The target is a 2Fe-2S ferredoxin-type domain from a Flavobacteriales protein. The site is formed largely by loops, with neighbouring strands and a helical edge, and it mixes acidic side chains with small polar and hydrophobic ones.

Target sequence: MSDTKTTLTILVDEETHVIEMKPKQSVLEAALKNEIDAPYSCQGGVCSTCIARITEGKATMANNQILTDGEIAEGLILTCQAHPTTPTISIDYDDV

The starting design, a 91-residue minibinder: SEEEERLIQEIIQQAQAAVAPVNQQLQQLQQQAQQSSAIQQQIQQLLQRKARLLRRWRRRGRERLRRRFPRARQRRRALRKFRRKLQRIFP

The predicted pose of the binder on its target:
């Protein structure tokens, strides 16, 4: 489980990017390391700039002071705090 | 283009008018936050409201830009410029 690499698909500005990441990285960290222009501000879970929607897979958030239970149920995540728990995950910055 | 930039600025000005009061209240409360857990709860509620405003204006702006610029290359460029400017007014 801890050695499993995760395939991350990112939709941002109507462009799709596919990268590999480690589950202990956040989704945002993985995106930025791969030079994907993902939105962010604080990276601490207290602002909403990094918000995106999960469209495939699942993730947990280390810290969340912004999203309500209803928004999480819709599939919204803070990508600076989100860590995948499935071997594939897809996120969409365009549909929030 | 000049038309693209004008429409983006129009949308940004509308979003700024909606979020500026929230940003001002947050700034004032954050200066006081060390004094009270009640103030910290007010800050959290305002941060949640700001998140809902950001979602609303990302959606509204995306819809208007897609309608105005149907060609994919121009549309993607406009969407990226809009997203980058929008995030700077939702710090």
């Amino acid at each position: 489980m801890s050695d499993t690499k995760t395939t991350l698909t990112i939709l941002v500005d109507e462009e799709t990017h596919v990268i590999e990441m480690k589950p202990k990285q956040s989704v945002l960290e993985a995106a930025l390391k791969n030079e994907i222009d993902a939105p962010y501000s604080c990276q601490g879970g207290v602002c909403s700039t990094c918000i995106a929607r999960i469209t495939e897979g699942k993730a947990t958030m280390a810290n969340n002071q912004i999203l309500t239970d209803g928004e999480i149920a819709e599939g919204l995540i803070l990508t600076c705090q989100a860590h995948p728990t499935t071997p594939t995950i897809s996120i969409d910055y365009d549909d929030v | 283009s000049e038309e693209e930039e004008r429409l983006i600025q129009e949308i940004i000005q509308q979003a700024q008018a909606a979020v500026a009061p929230v940003n001002q209240q947050l700034q004032q409360l954050q200066q006081q936050a060390q004094q009270s857990s009640a103030i910290q709860q007010q800050i959290q509620q305002l941060l949640q409201r700001k998140a809902r405003l950001l979602r609303r204006w990302r959606r509204r702006g995306r819809e208007r830009l897609r309608r105005r610029f149907p060609r994919a290359r121009q549309r993607r460029r406009a969407l990226r410029k809009f997203r980058r400017k929008l995030q700077r007014i939702f710090p």

These structures and rankings were computed, and none was measured in an experiment.

At the start, binder helix 2 lay against the target's S48, I51, I66 and V96, with its R55 forming salt bridges to target E71 and E74. Helix 3 presented arginines to the target's D13, E14, E15 and D37. Each candidate was built on the running best and compared with it.

The first candidate, L47E+R83E+F90L, ranked far lower, and no reliable bound arrangement emerged. Binder L47 had rested on target I66, F90 had made a backbone hydrogen bond with target T49, and R83 had formed salt bridges with target D13 and D37. Glutamate at 83 would probably repel those aspartates, although the other changes may have shared the blame.

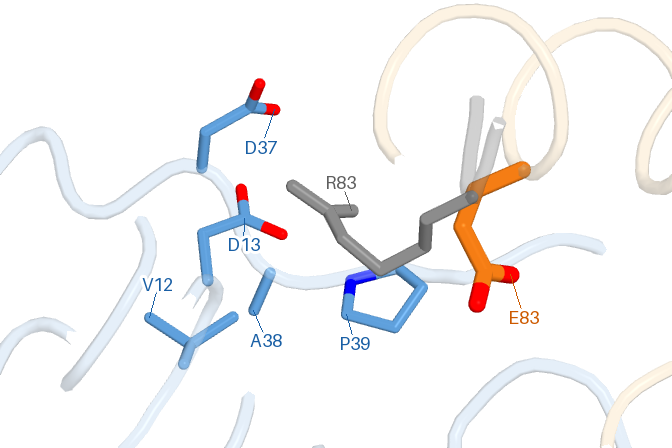
R83E near target V12, D13, D37 and P39, with the old side chain gray, the new one orange and the target's residues blue. The close-ups each come from a single predicted structure, whose polar contacts are dashed; only those that persist from model to model count as bonds in the text.

With L54V+R76T+R83L, the modelled interface deteriorated. On helix 2, V54 touched target T49 in place of S48. On helix 3, T76 lost the salt bridge to target E15, and L83 leaned on target P39 instead of pairing with D13 and D37. Removing positive charge opposite an acidic surface is a plausible cause, and the starting design stayed in place.

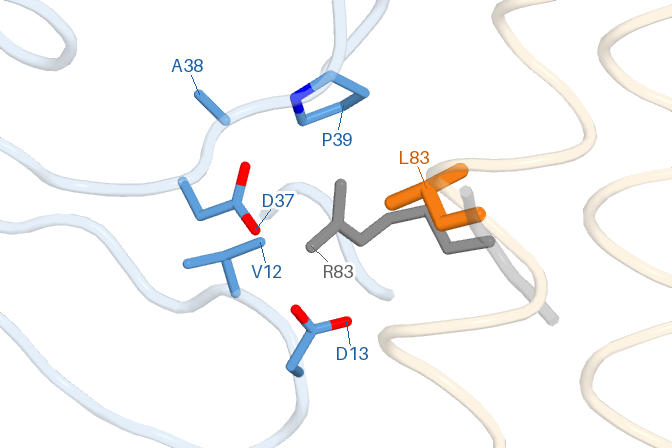
R83L beside target V12, D13, D37 and P39.

I11L+K81R left the ranking essentially unchanged and was set aside. These conservative swaps, on helices 1 and 3, involved side chains with no consistent target contact before or after.

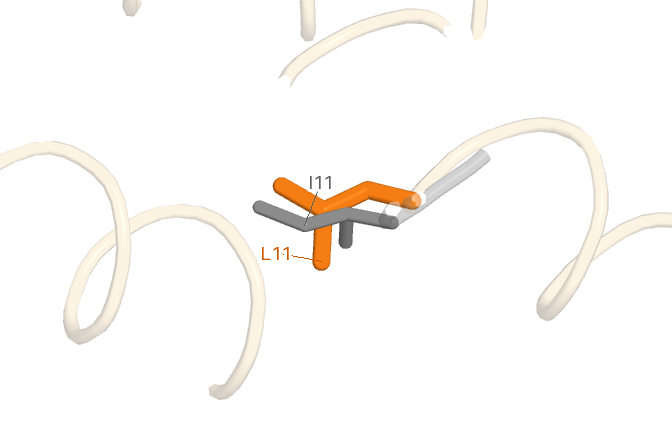
I11L, with no target residue close enough to draw.

R58Q ranked about level with the running best. Glutamine lay against target V96 on helix 2's contact face, as arginine had, suggesting that this contact needed no charge. Binder R62 lost its salt bridge to target E14 without evident cost, and the change was not kept.

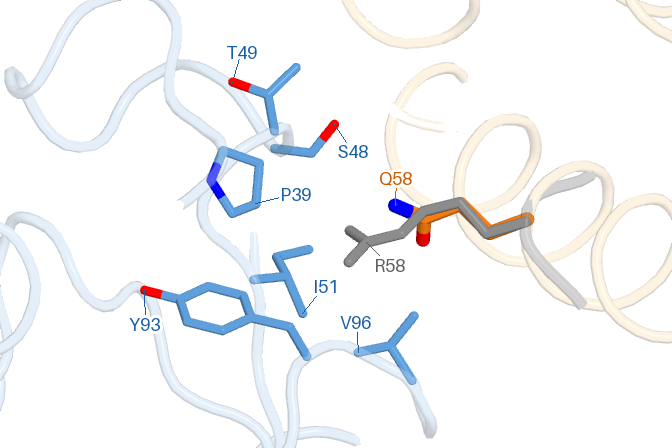
R58Q with target S48, T49, I51 and V96.

The calculation was similarly indifferent to R58K. Lysine preserved the charge but only grazed target S48, T49, I51 and V96. Close packing by residue 58 therefore seemed dispensable at this stage, though arginine stayed.

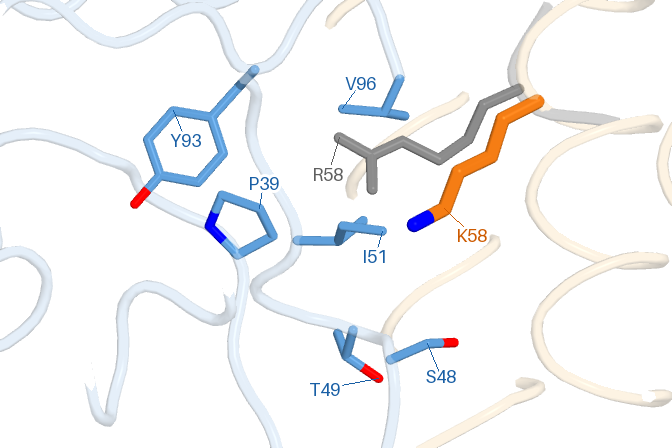
R58K with target S48, T49, I51 and V96.

A51L+K81Q+F82Y ranked higher and became the running best. On helix 2, alanine had scarcely reached target S48 and I66, whereas the longer leucine settled against S48. Binder Q44 and Q87 gained hydrogen bonds to the backbone of target Q65 and Y40, while binder Q48 lost its contact with I66 and F90 its hydrogen bond to T49. Since Q81 and Y82 made no lasting target contact, better filling at 51 is the simplest explanation, but it was not tested alone.

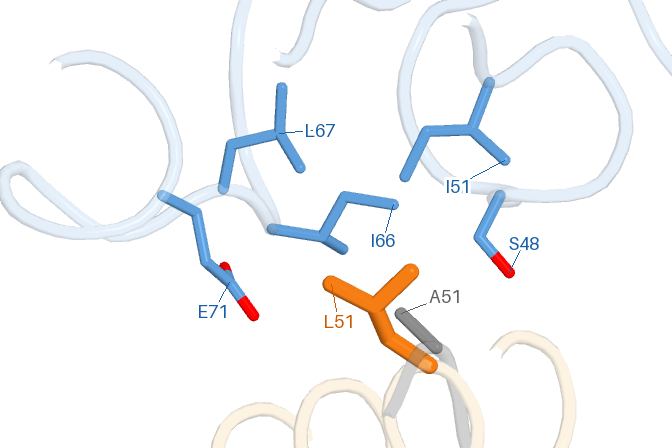
A51L among target S48, I51, I66, L67 and E71.

L47E+R58A was strongly disfavored by the calculation. The binder shifted on the target: E47 lost leucine's light touch on target V46 and I66, A58 no longer reached target V96, and binder L54 came away from target S48 and T49. A charge near hydrophobic residues could have hurt, as could a side chain much shorter than those tolerated at 58. Neither change was kept.

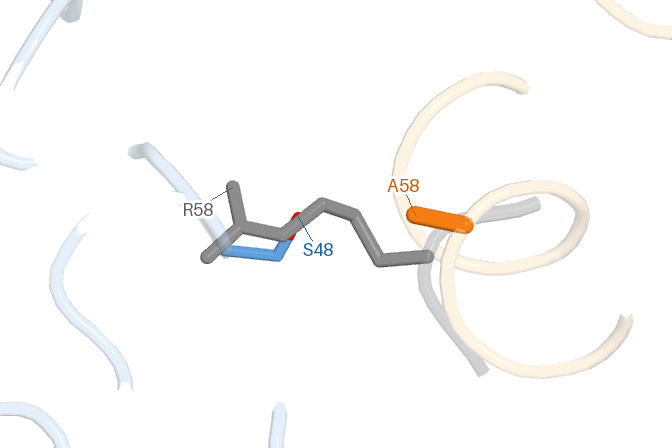
R58A near target S48, with the old binder laid onto the new pose.

E2R made no appreciable difference to the ranking and was dropped. It reversed a charge at the start of helix 1, away from the interface, so extra positive charge there appeared to offer nothing.

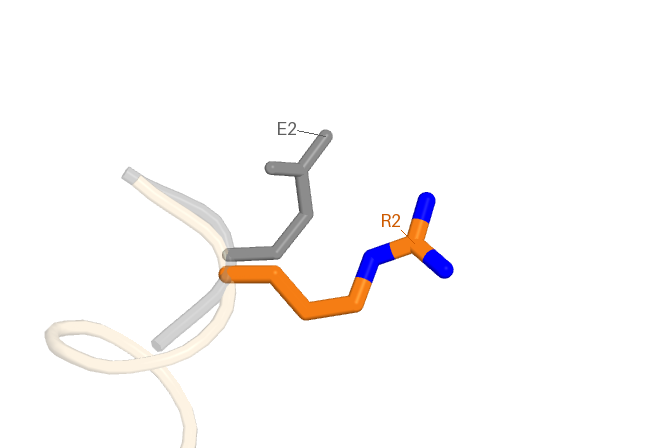
E2R, with no target residue near enough to show.

The modelled interface improved with L54W+P91A, which became the running best. Leucine 54 had contacted target S48 and T49, and the broad tryptophan ring rested on T49. Nearby, binder L51 gained target I51 and L67, and binder Q48 regained I66, although binder R62 lost its salt bridge to E14. At the binder's C terminus, A91 gave up proline's faint contact with target S41. Tighter hydrophobic packing along helix 2 may explain the gain, but the two changes cannot be separated.

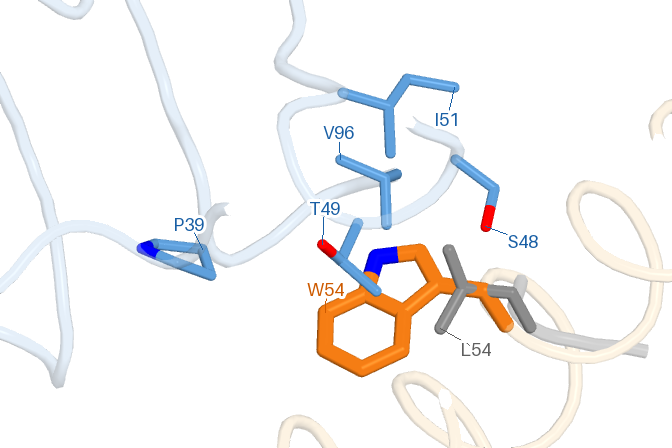
L54W beside target P39, S48, T49, I51 and V96.

N23H neither rose nor fell noticeably in rank, and was not retained. Both side chains sat on helix 1 without engaging the target.

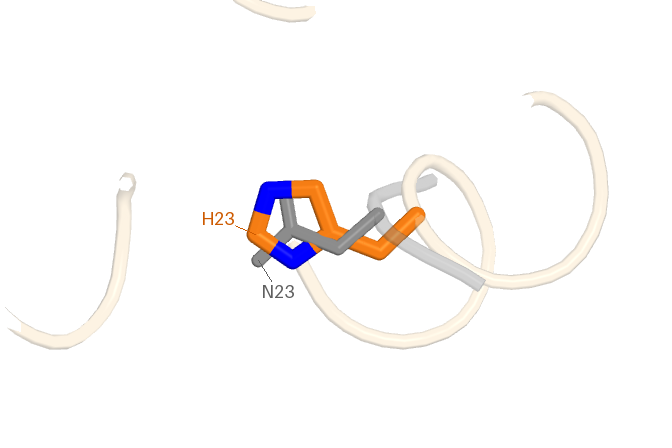
N23H, with no target residue within drawing range.

Q48Y+R58Y+R75K ranked much lower and was discarded. Binder Y48 kept target I66 and added a hydrogen bond to E71, while K75 preserved the salt bridge to target E14. In the running best, R58 had come to form a salt bridge with target D94 and a hydrogen bond to the Y93 backbone. Tyrosine replaced these with a hydrogen bond to D94, and binder Q44 lost its bond to target Q65. Bulky rings may have fitted poorly, but the contacts do not clearly account for so large a drop.

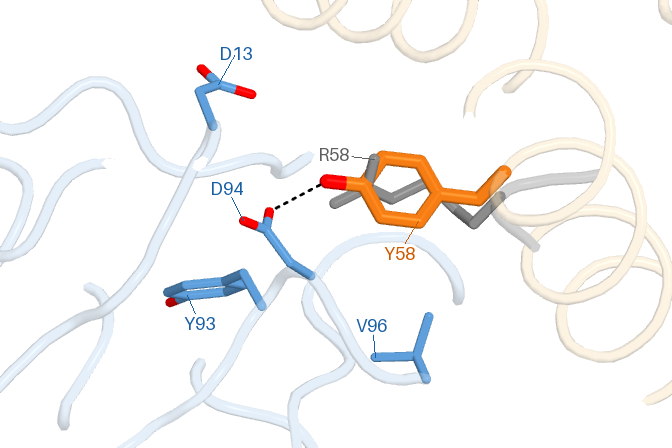
R58Y facing target D13, Y93, D94 and V96.

For R62E+R76A+F90H, the modelled interface deteriorated sharply. Binder E62 and A76 barely reached target D94 and E14, which the arginines had lain against. H90 gained hydrogen bonds to target S48, but binder W54 lost target T49. The new bonds probably could not offset losing positive charge and placing a carboxylate near D94, and the running best stood.

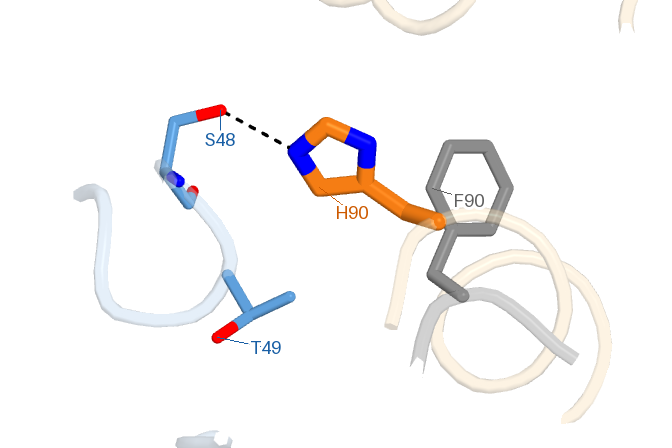
F90H next to target S48 and T49.

A33P was strongly favored by the calculation and became the running best. Neither residue made a stable target contact from this loop between helices 1 and 2. The interface gained nothing visible, and binder L51 even lost target L67, so contacts do not explain the result. Proline restricts backbone motion and may have helped set the turn between the helices.

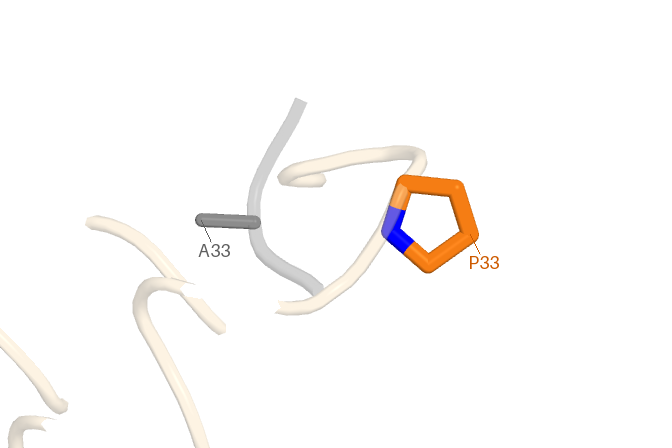
A33P, with the old binder laid onto the new pose and no target residue close enough to draw.

Q48E+L79G+R84V held roughly the same rank and was not adopted. Binder E48 still rested on target I66, G79 lost leucine's contact with target E14, and V84 gave up the salt bridge to target D37. Those contacts seemed expendable, perhaps because other binder arginines also served E14 and D37.

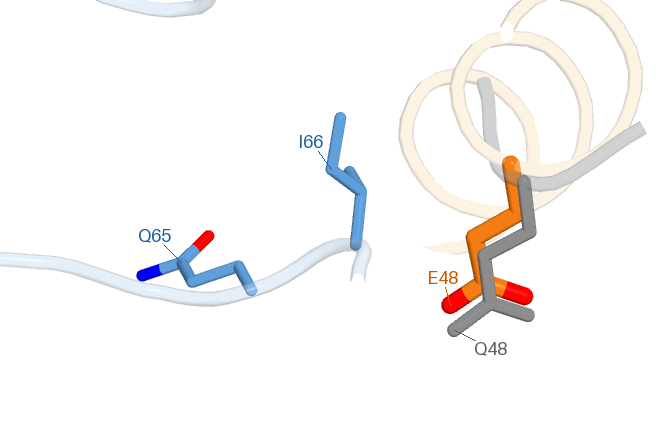
Q48E beside target Q65 and I66.

The ranking hardly moved with R59K+R80F, so both arginines stayed. K59 lost a hydrogen bond to the backbone of target V96, but also no longer sat close to the like-charged target R53, possibly an even trade. F80 still lay against target D13, without arginine's salt bridge to E15.

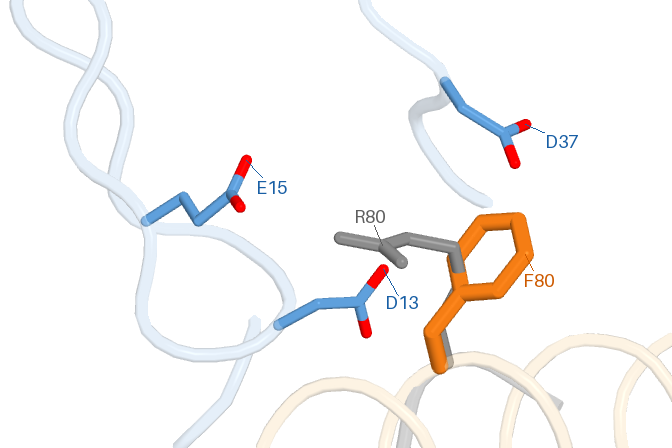
R80F near target D13, E15 and D37.

L51M+L79E+Q87N ranked far below the running best and was rejected. Binder M51 kept leucine's contacts with target S48, I51 and I66 and also reached E71, but binder R55 lost its packing against target I51 and V96. E79 placed a negative charge close to target E14, and the shorter N87 lost the hydrogen bond to the target's Y40 backbone. Since glycine at 79 had been tolerated, repulsion is a likelier culprit there than the loss of leucine, though all three changes may have contributed.

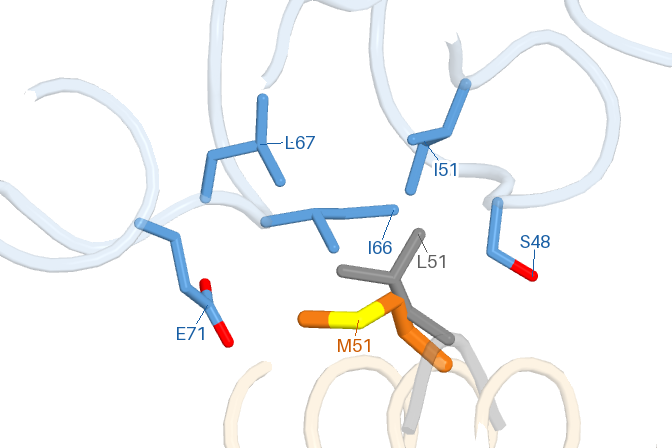
L51M among target S48, I51, I66, L67 and E71.

The best design overall carried A33P+A51L+L54W+K81Q+F82Y+P91A. It ranked far higher than the start, with a confidently predicted interface.

Its sequence: SEEEERLIQEIIQQAQAAVAPVNQQLQQLQQQPQQSSAIQQQIQQLLQRKLRLWRRWRRRGRERLRRRFPRARQRRRALRQYRRKLQRIFA

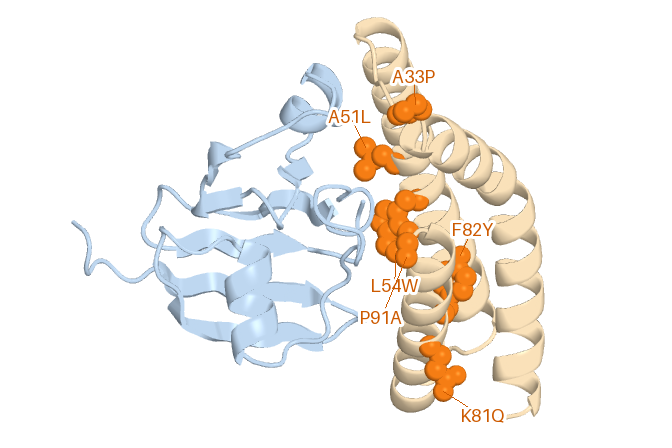
The whole final complex, with the target pale blue, the binder pale orange and side chains that differ from the start as orange spheres.

For this target, the predictions favor hydrophobic packing from helix 2 alongside positive charge facing the acidic patches. Binder L51 against target S48, I51 and I66, and W54 against T49, each arrived in an improving combination. Arginines carried the charged interface: R55 with target E71 and E74, R58 with D94, R66 and R75 with E14, and R83 with D13 and D37, although R55 and R66 were never varied and 58 accepted glutamine or lysine early on. Glutamines at binder 44 and 87 supplied hydrogen bonds to the target's backbone, and proline at 33 gave the one large gain traceable to a single change, apparently indirectly.

The predictions argue against glutamate at binder 47, 62, 79 or 83, against removing arginine from 76 or 83, and against alanine or tyrosine at 58, with the caution that all of these were tried only in combination. Arginines 59, 80 and 84 appeared more replaceable, and swaps on helix 1 offered no predicted benefit.